Engineer: A phenylalanine sits among charged residues on a helical face of our target, an HTH tetR-type domain-containing protein from Bacillota. The binder is a nanobody, and both chains are numbered sequentially.

Target: MKAQNANHSSAKTRKLIKAAFAKMLSEKRTMDDITVTELVKRADINRGTFYIHYDDIYAVAEDYENELIDRFFDDTKLLSSKSPEAFIDSMFDYIRKNDESYKLLCRSNDILSPAQKLISIASSKLIEICYKDPVLRHRKFLELDINVFIEGLVCEYVKYCRGISAVTPEILYEYTKTWSKGFKTKPVEDEKPGVITAQTL

Starting nanobody: EVQLVESGGGLVQAGGSLRLSCAASGSNFISIRSRWYRQAPGKQRELVASISFTGRTDYVDSVKGRFTISRDNAENTLYLQMNSLKPEDTAVYYCWDKSLLGDGEEYWGQGTQVTVSS

Co-folded model of the target and the binder:
């Protein structure tokens, strides 16, 4: 396969533009201060070349966000995860590797579309993993529990990235690990909880 | 089991158009990247076009502006719209897909012949 050699010049130009965009966003702290004129100067391209690829700065941000989401699928550990625990570990490794990129994007006005795409794919993969488990696949509200939890997790991560919450990715990881233990240990409906608790304590 | 089936190939005159389709068999197939490859007689198989999960596209230079890759996720169908066809585009065209589900498995179609006469 010679797939990498196809379209080198176009892909190379987009990569240069996105690299310059990321650096300028880090320096300026807001997309409103990033101009096409300065961006093309930094990327060492002309203005006409920029407009071949993008309509404006927000289109660059969208492509950068989409590339970051697409990287989620390039991680073979994520795709080959066989347990909820392994998937959670791989998901947080992805977050750690890309934390600075996400923090930069959270300073932009609209990161909800990338977050919604990531929620959708992470939930779908975790649901598949759980359906292969002989105990978890019978859990009442399995898909709803996963969807609600992933949405809440991403929301808390976005708050952290924006500086609104003191809940760090480390705290979220420990919370998620605790949640997954309770999620995996399904209650047995044969006994009433109060009766067991009174007898065993 | 996932199978990819190409269709839409055939004989066309130079300057003409064809639309290739690649349907994934079975429900619940979730594509995370799709590609079209082609192989002319006596040549290596080459990438023609790629589309990511988020819809980002790339093309080999020789088809850029003439070919358009797209995907219909509701129908699990990948498309290649080929316009302004040239005799150099004559090849067997293969679809390729990588699935979210499973272990990141890659799937190949059996190929469809495209022949462009001068």

Analyst: That is the target's F73. Structures and outcomes here are all computed, with no assay behind them. Each mutant is compared with the reference, the best design so far.

Engineer: Mutations are always in the binder, and the contacts I name are on the target. Take D to A at position 58 and G to A at position 102. D58 in CDR2 has no steady contact; the backbone of G102 in CDR3 hydrogen-bonds to K125 and E128. What's the predicted effect on binding?

Analyst: Negative. No reliable pose emerges, and either alanine could be responsible.

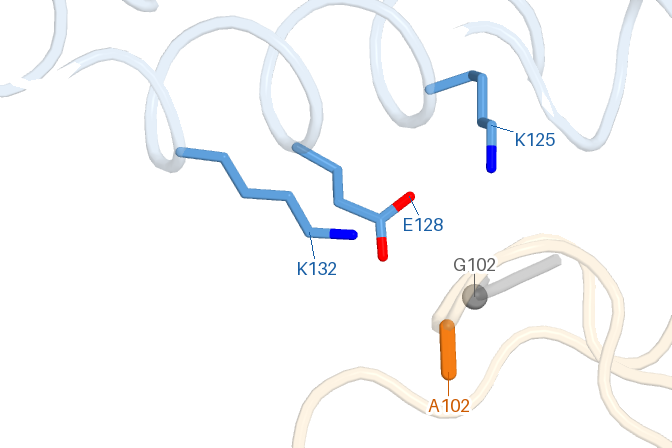
G to A at position 102 near K125, E128 and K132, with old side chains gray, new ones orange and target residues blue. These views use one predicted model apiece and draw its polar contacts as dashes; a bond that most other predictions lack is treated as absent in the text.

Engineer: Rate G to Q at position 102 with D to S at position 103, where D103 grazes L79 and S80: helps, hurts, or neutral?

Analyst: Neutral, as predicted. Q102 keeps the backbone bond to E128 but loses K125, while S103 hydrogen-bonds to K82. These may offset each other.

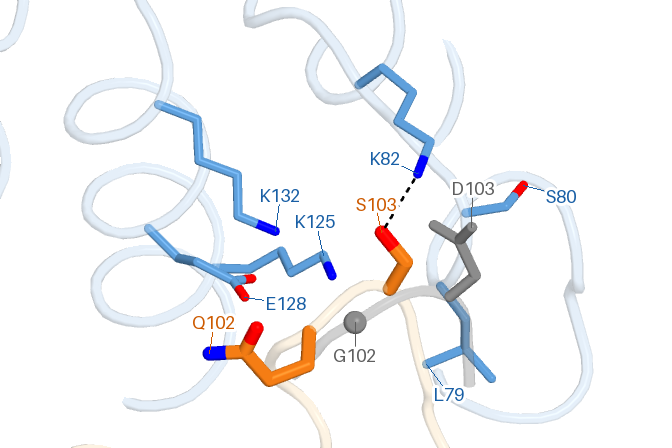
G to Q at position 102 and D to S at position 103, near K82, K125 and E128.

Engineer: At those same positions, does G to D at position 102 with D to G at position 103 make the binder stickier?

Analyst: No, about equally sticky in the prediction. D102 forms a salt bridge with K132 and keeps the backbone bond to E128, but that neighbor's like charge may offset the benefit. G103 makes only glancing contacts.

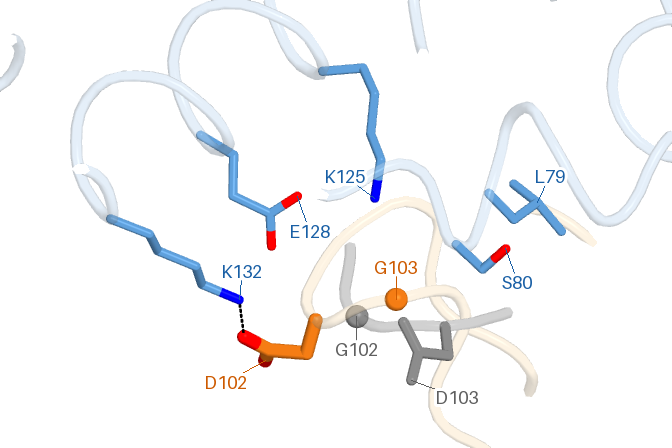
G to D at position 102 and D to G at position 103, near E128 and K132.

Engineer: Next, L to Q at position 100 and G to F at position 104. L100 rests against F73 and K125, with a backbone bond to K125; G104 skims L79. Does this mutant gain or lose affinity?

Analyst: It loses much predicted affinity and has no dependable pose. Glutamine may suit that greasy contact poorly, or phenylalanine may crowd the loop.

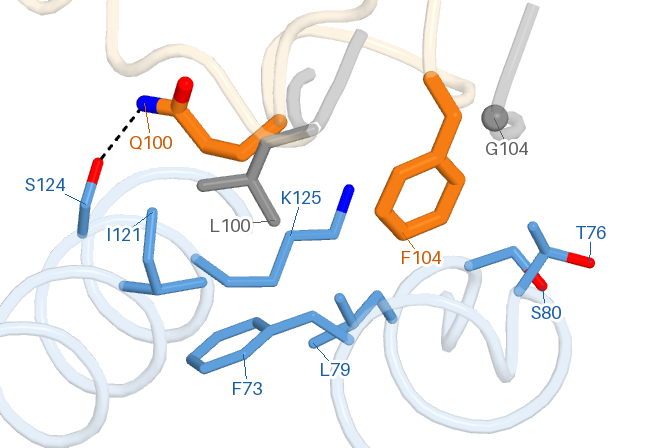
L to Q at position 100 and G to F at position 104, near F73, L79 and K125.

Engineer: In CDR2, F53 lies against F73 and I121. T54 contacts N66, I69 and D70, hydrogen-bonding to D70 through backbone and side chain. What's the effect of F to Y at position 53 with T to H at position 54?

Analyst: Strongly negative in the prediction, with no settled pose. Tyrosine's hydroxyl may intrude on a nonpolar patch, or histidine may not fit where threonine does.

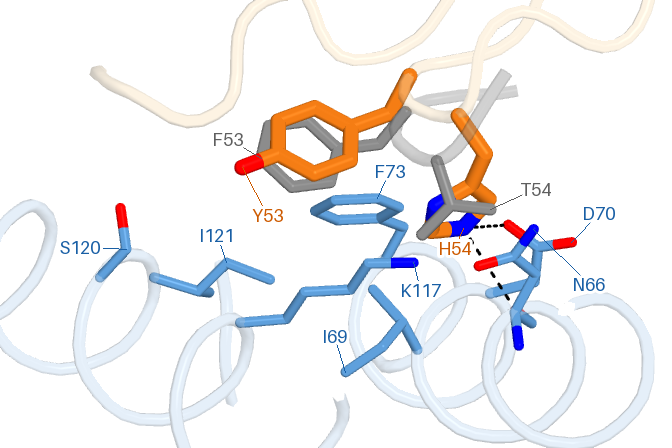
F to Y at position 53 and T to H at position 54, near D70, F73 and I121.

Engineer: Rate I to L at position 32 with R to Y at position 56. I32 in CDR1 touches F73 and L79. R56 forms salt bridges with D63 and D70, leans on N66 and E67, and sits near the like-charged K18.

Analyst: It is predicted to hurt badly, leaving the placement uncertain. Tyrosine cannot supply those salt bridges, a plausible cause, though leucine may contribute.

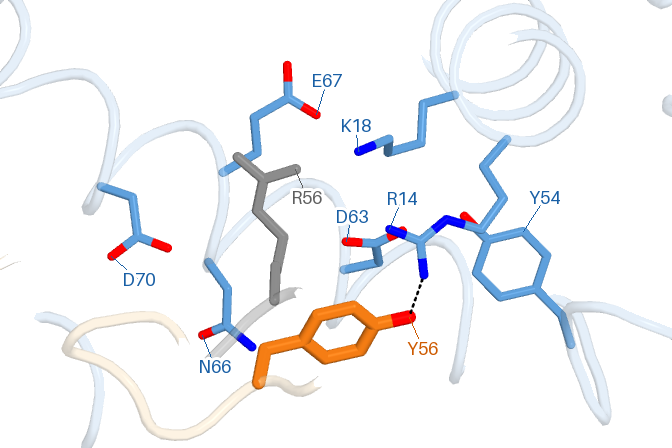
R to Y at position 56, near D63, E67 and D70.

Engineer: Does D to Y at position 58 with L to K at position 101 make it stickier? D58 lacks a steady partner, and L101 presses against E128.

Analyst: No, it is predicted to be less sticky, without a trustworthy pose. Lysine might pair with E128, but the nearby K125 could repel it, and the tyrosine's role is unknown.

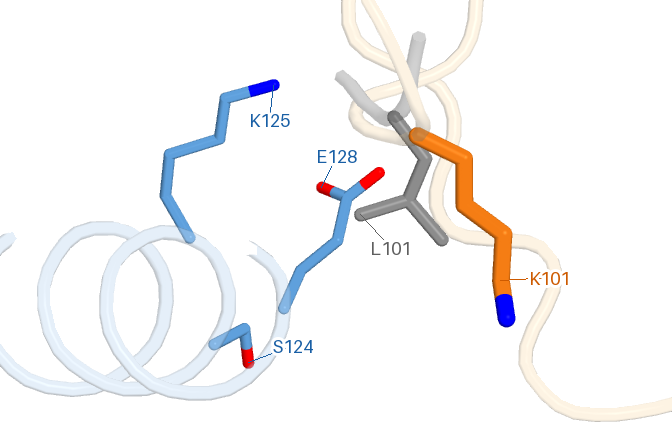
L to K at position 101, near S124, K125 and E128.

Engineer: Tell me whether I to S at position 30 with S to N at position 52 gains or loses affinity. I30 brushes S124, and S52 hydrogen-bonds to D70.

Analyst: Predicted affinity falls sharply, and the pose is unresolved. Asparagine may be too long to reproduce serine's bond, or I30 may support CDR1.

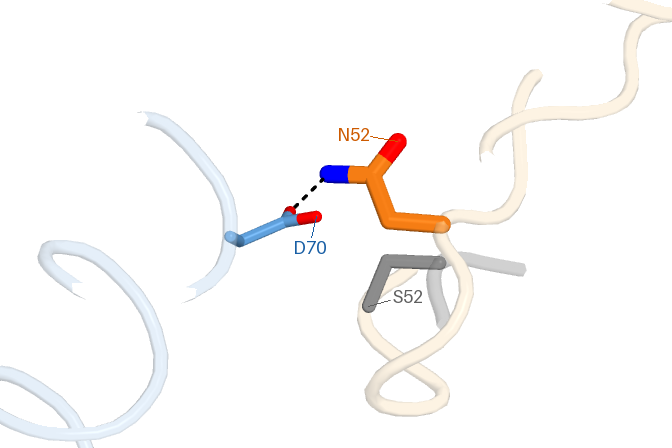
S to N at position 52, beside D70.

Engineer: What's the effect of I to V at position 32, against F73 and L79, plus G to W at position 102, beside K125 and E128?

Analyst: Strongly negative, with no convincing complex predicted. Valine may leave a gap, or tryptophan may be too bulky even for a position that accepts glutamine and aspartate.

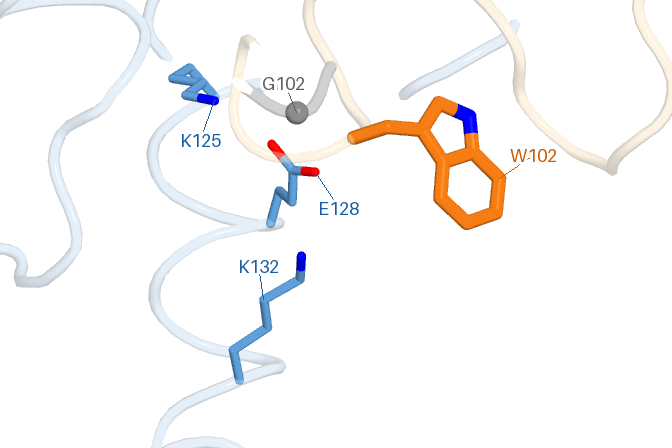
G to W at position 102, near K125, E128 and K132.

Engineer: Rate S to N at position 52, the D70 partner, now with D to Q at position 103, near L79 and S80.

Analyst: It hurts predicted binding. N52 still touches D70 but loses the hydrogen bond, while Q103 only grazes L79, S80 and K82. Both asparagine mutants do worse, which suggests the bond matters, although neither isolates it.

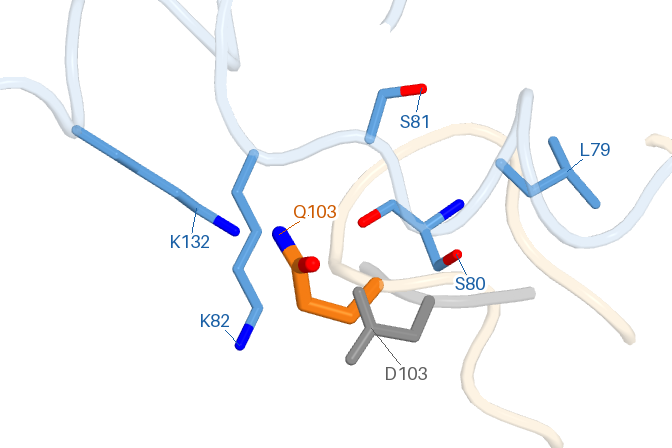
D to Q at position 103, near L79, S80 and K82.

Engineer: Does I to V at position 32 with T to W at position 54 make it stickier? The old residues contact F73 and L79, and N66, I69 and D70, respectively.

Analyst: No, far less sticky by prediction, with no clear docking. Tryptophan, like histidine, puts a ring where a small hydroxyl-bearing side chain fits. Valine also appears in another losing mutant, so blame stays unassigned.

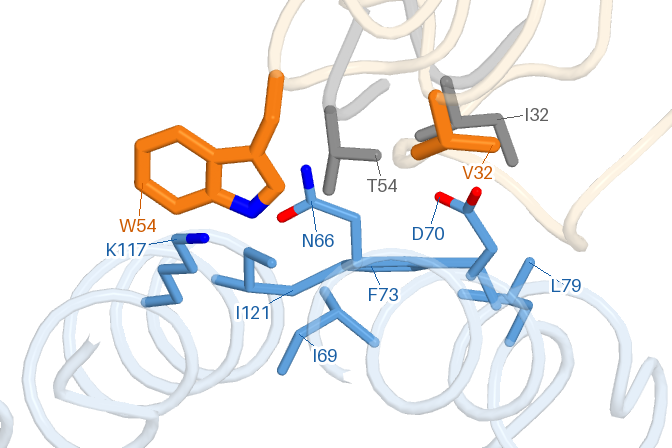
I to V at position 32 and T to W at position 54, near D70, F73 and L79.

Engineer: Now R to S at position 33 and L to F at position 101. R33 has no steady contact, and L101 rests on E128. Gain or loss?

Analyst: It gains predicted affinity and becomes the reference. F101 covers S124 as well as E128, while S33 has no steady partner. The broader ring may pack better, but removing arginine could help indirectly.

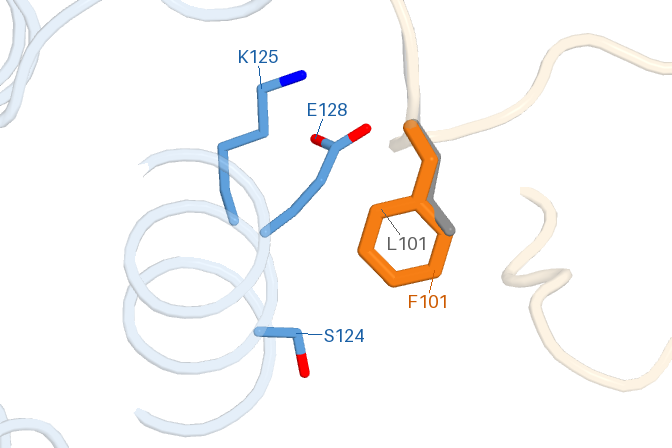
L to F at position 101, near S124 and E128.

Engineer: In this reference, F53 touches I69, F73 and I121, and D58 forms a salt bridge with R14. What's the effect of F to L at position 53 with D to E at position 58?

Analyst: Positive in the prediction, so both carry forward. L53 keeps F73 and I121 but leaves I69, and E58 retains the R14 bridge. The binder's S52 now also packs against D70, and its K98 pairs with D74. A smaller hydrophobe or longer acid may let the nanobody settle differently.

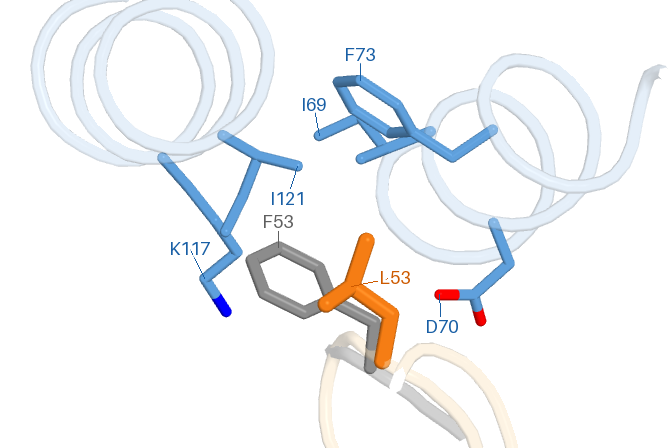
F to L at position 53, near I69, F73 and I121.

Engineer: Rate F to R at position 101 with G to E at position 102. F101 covers S124 and E128; G102's backbone bonds to K125 and E128.

Analyst: It hurts greatly in the prediction, and no firm pose remains. Arginine, like lysine earlier, replaces a hydrophobe with positive charge near K125. Glutamate could also be at fault.

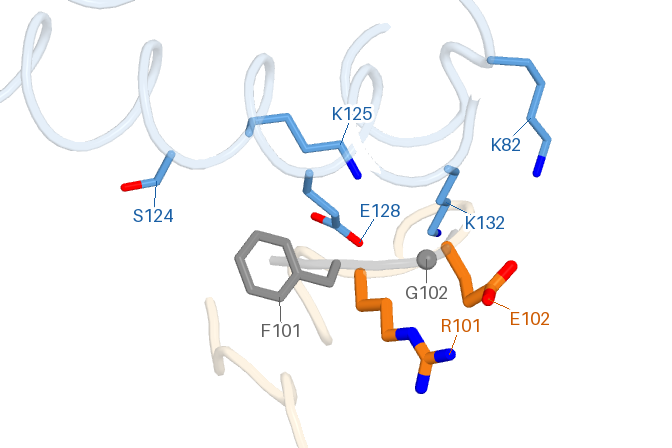
F to R at position 101 and G to E at position 102, near K125 and E128.

Engineer: Does L to Y at position 100 with G to A at position 104 make it stickier? L100 now contacts I121 and K125, keeping its backbone bond, and G104 skims L79.

Analyst: No, predicted stickiness drops steeply, and the pose is unreliable. Tyrosine may overfill leucine's space, or the loop may need glycine's flexibility at 104.

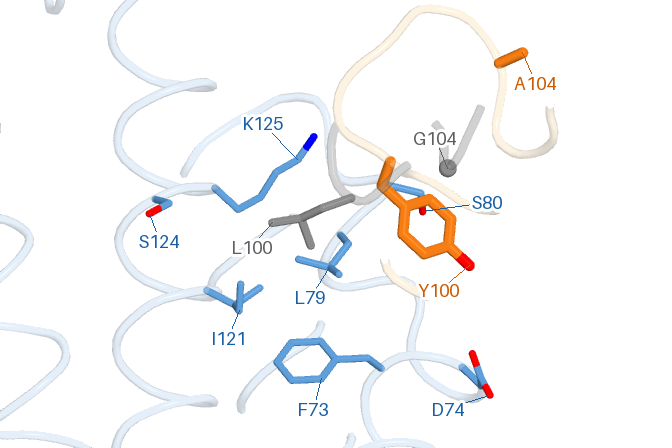
L to Y at position 100 and G to A at position 104, near L79, I121 and K125.

Engineer: Does G to D at position 102 with E to K at position 105 gain or lose affinity? G102 bonds to K125 and E128; E105 has no steady contact.

Analyst: It gains predicted affinity and is the new reference. D102 again bridges to K132 and bonds through its backbone to the like-charged E128, while K105 makes no steady contact. The same aspartate appears in a neutral mutant, so keeping D103, adding K105 or the changed background may make the difference.

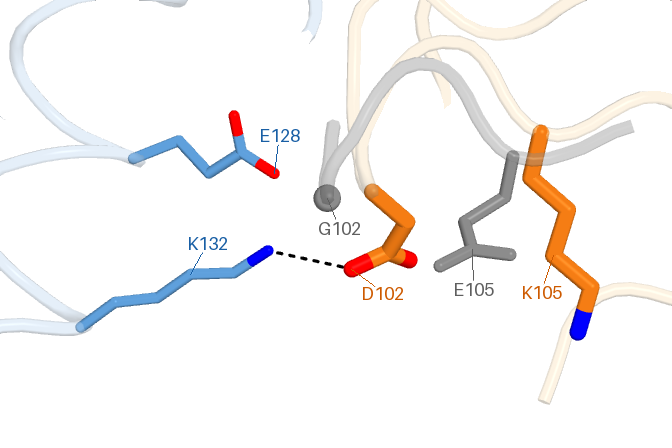
G to D at position 102 and E to K at position 105, with E128 and K132.

Engineer: What's the effect of E to K at position 58, the R14 partner, with G to D at position 104, next to L79?

Analyst: Strongly negative as modelled, with no secure pose. Lysine would turn attraction to R14 into repulsion, though every mutant replacing G104 also fares badly.

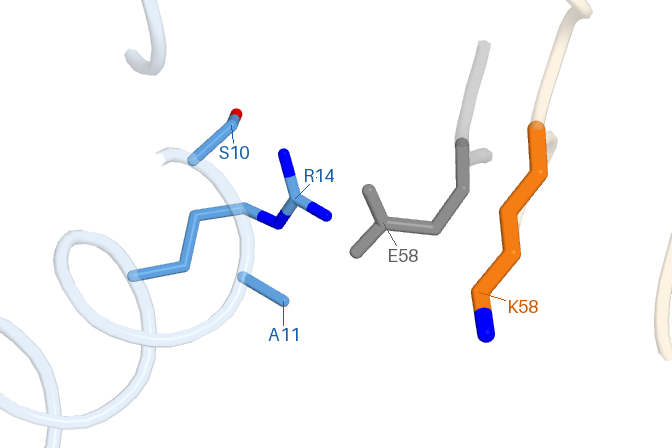
E to K at position 58, near R14.

Engineer: Rate Y to I at position 59 with L to Y at position 100. Y59 has no steady contact; L100 lies against I121 and K125.

Analyst: It hurts predicted binding severely, and the pose is doubtful. Both mutants with Y100 do poorly, suggesting a bad fit, but Y59 may support the fold.

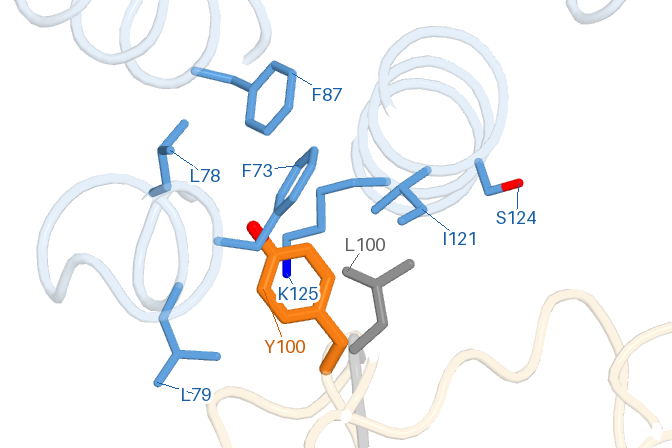
L to Y at position 100, near F73, I121 and K125.

Engineer: Which design is best overall, and what does this target want?

Analyst: The one carrying S33, L53, E58, F101, D102 and K105. It has a confident pose and is predicted to bind far better than the start.

Final nanobody: EVQLVESGGGLVQAGGSLRLSCAASGSNFISISSRWYRQAPGKQRELVASISLTGRTEYVDSVKGRFTISRDNAENTLYLQMNSLKPEDTAVYYCWDKSLFDDGKEYWGQGTQVTVSS

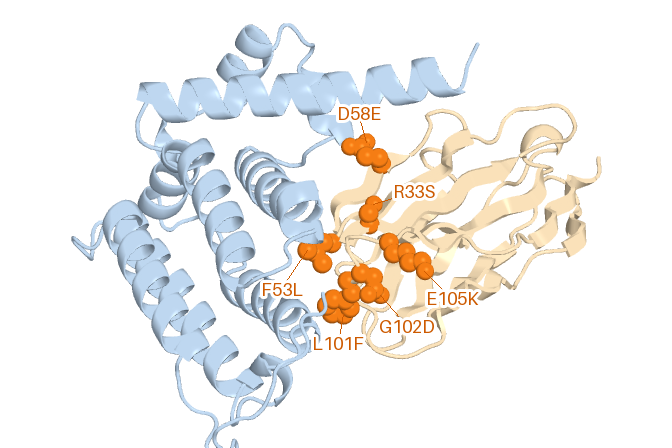
The final complex, with target pale blue, binder pale orange and side chains differing from the start as orange spheres.

Analyst: The predictions favor hydrophobic binder residues, I32, L53, L100 and F101, over the target's F73, L79, I121, S124 and E128. They favor the small hydroxyl-bearing S52 and T54 at the target's D70. Around these, they favor matched charges, binder to target: R56 to D63 and D70, E58 to R14, K98 to D74, D102 to K132 and D103 to K82.

Because mutations come in pairs, individual credit is uncertain. Still, the predictions argue against rings at binder position 54, asparagine at 52, glutamine or tyrosine at 100, positive charge at 58 or 101, and replacing I32, R56 or G104.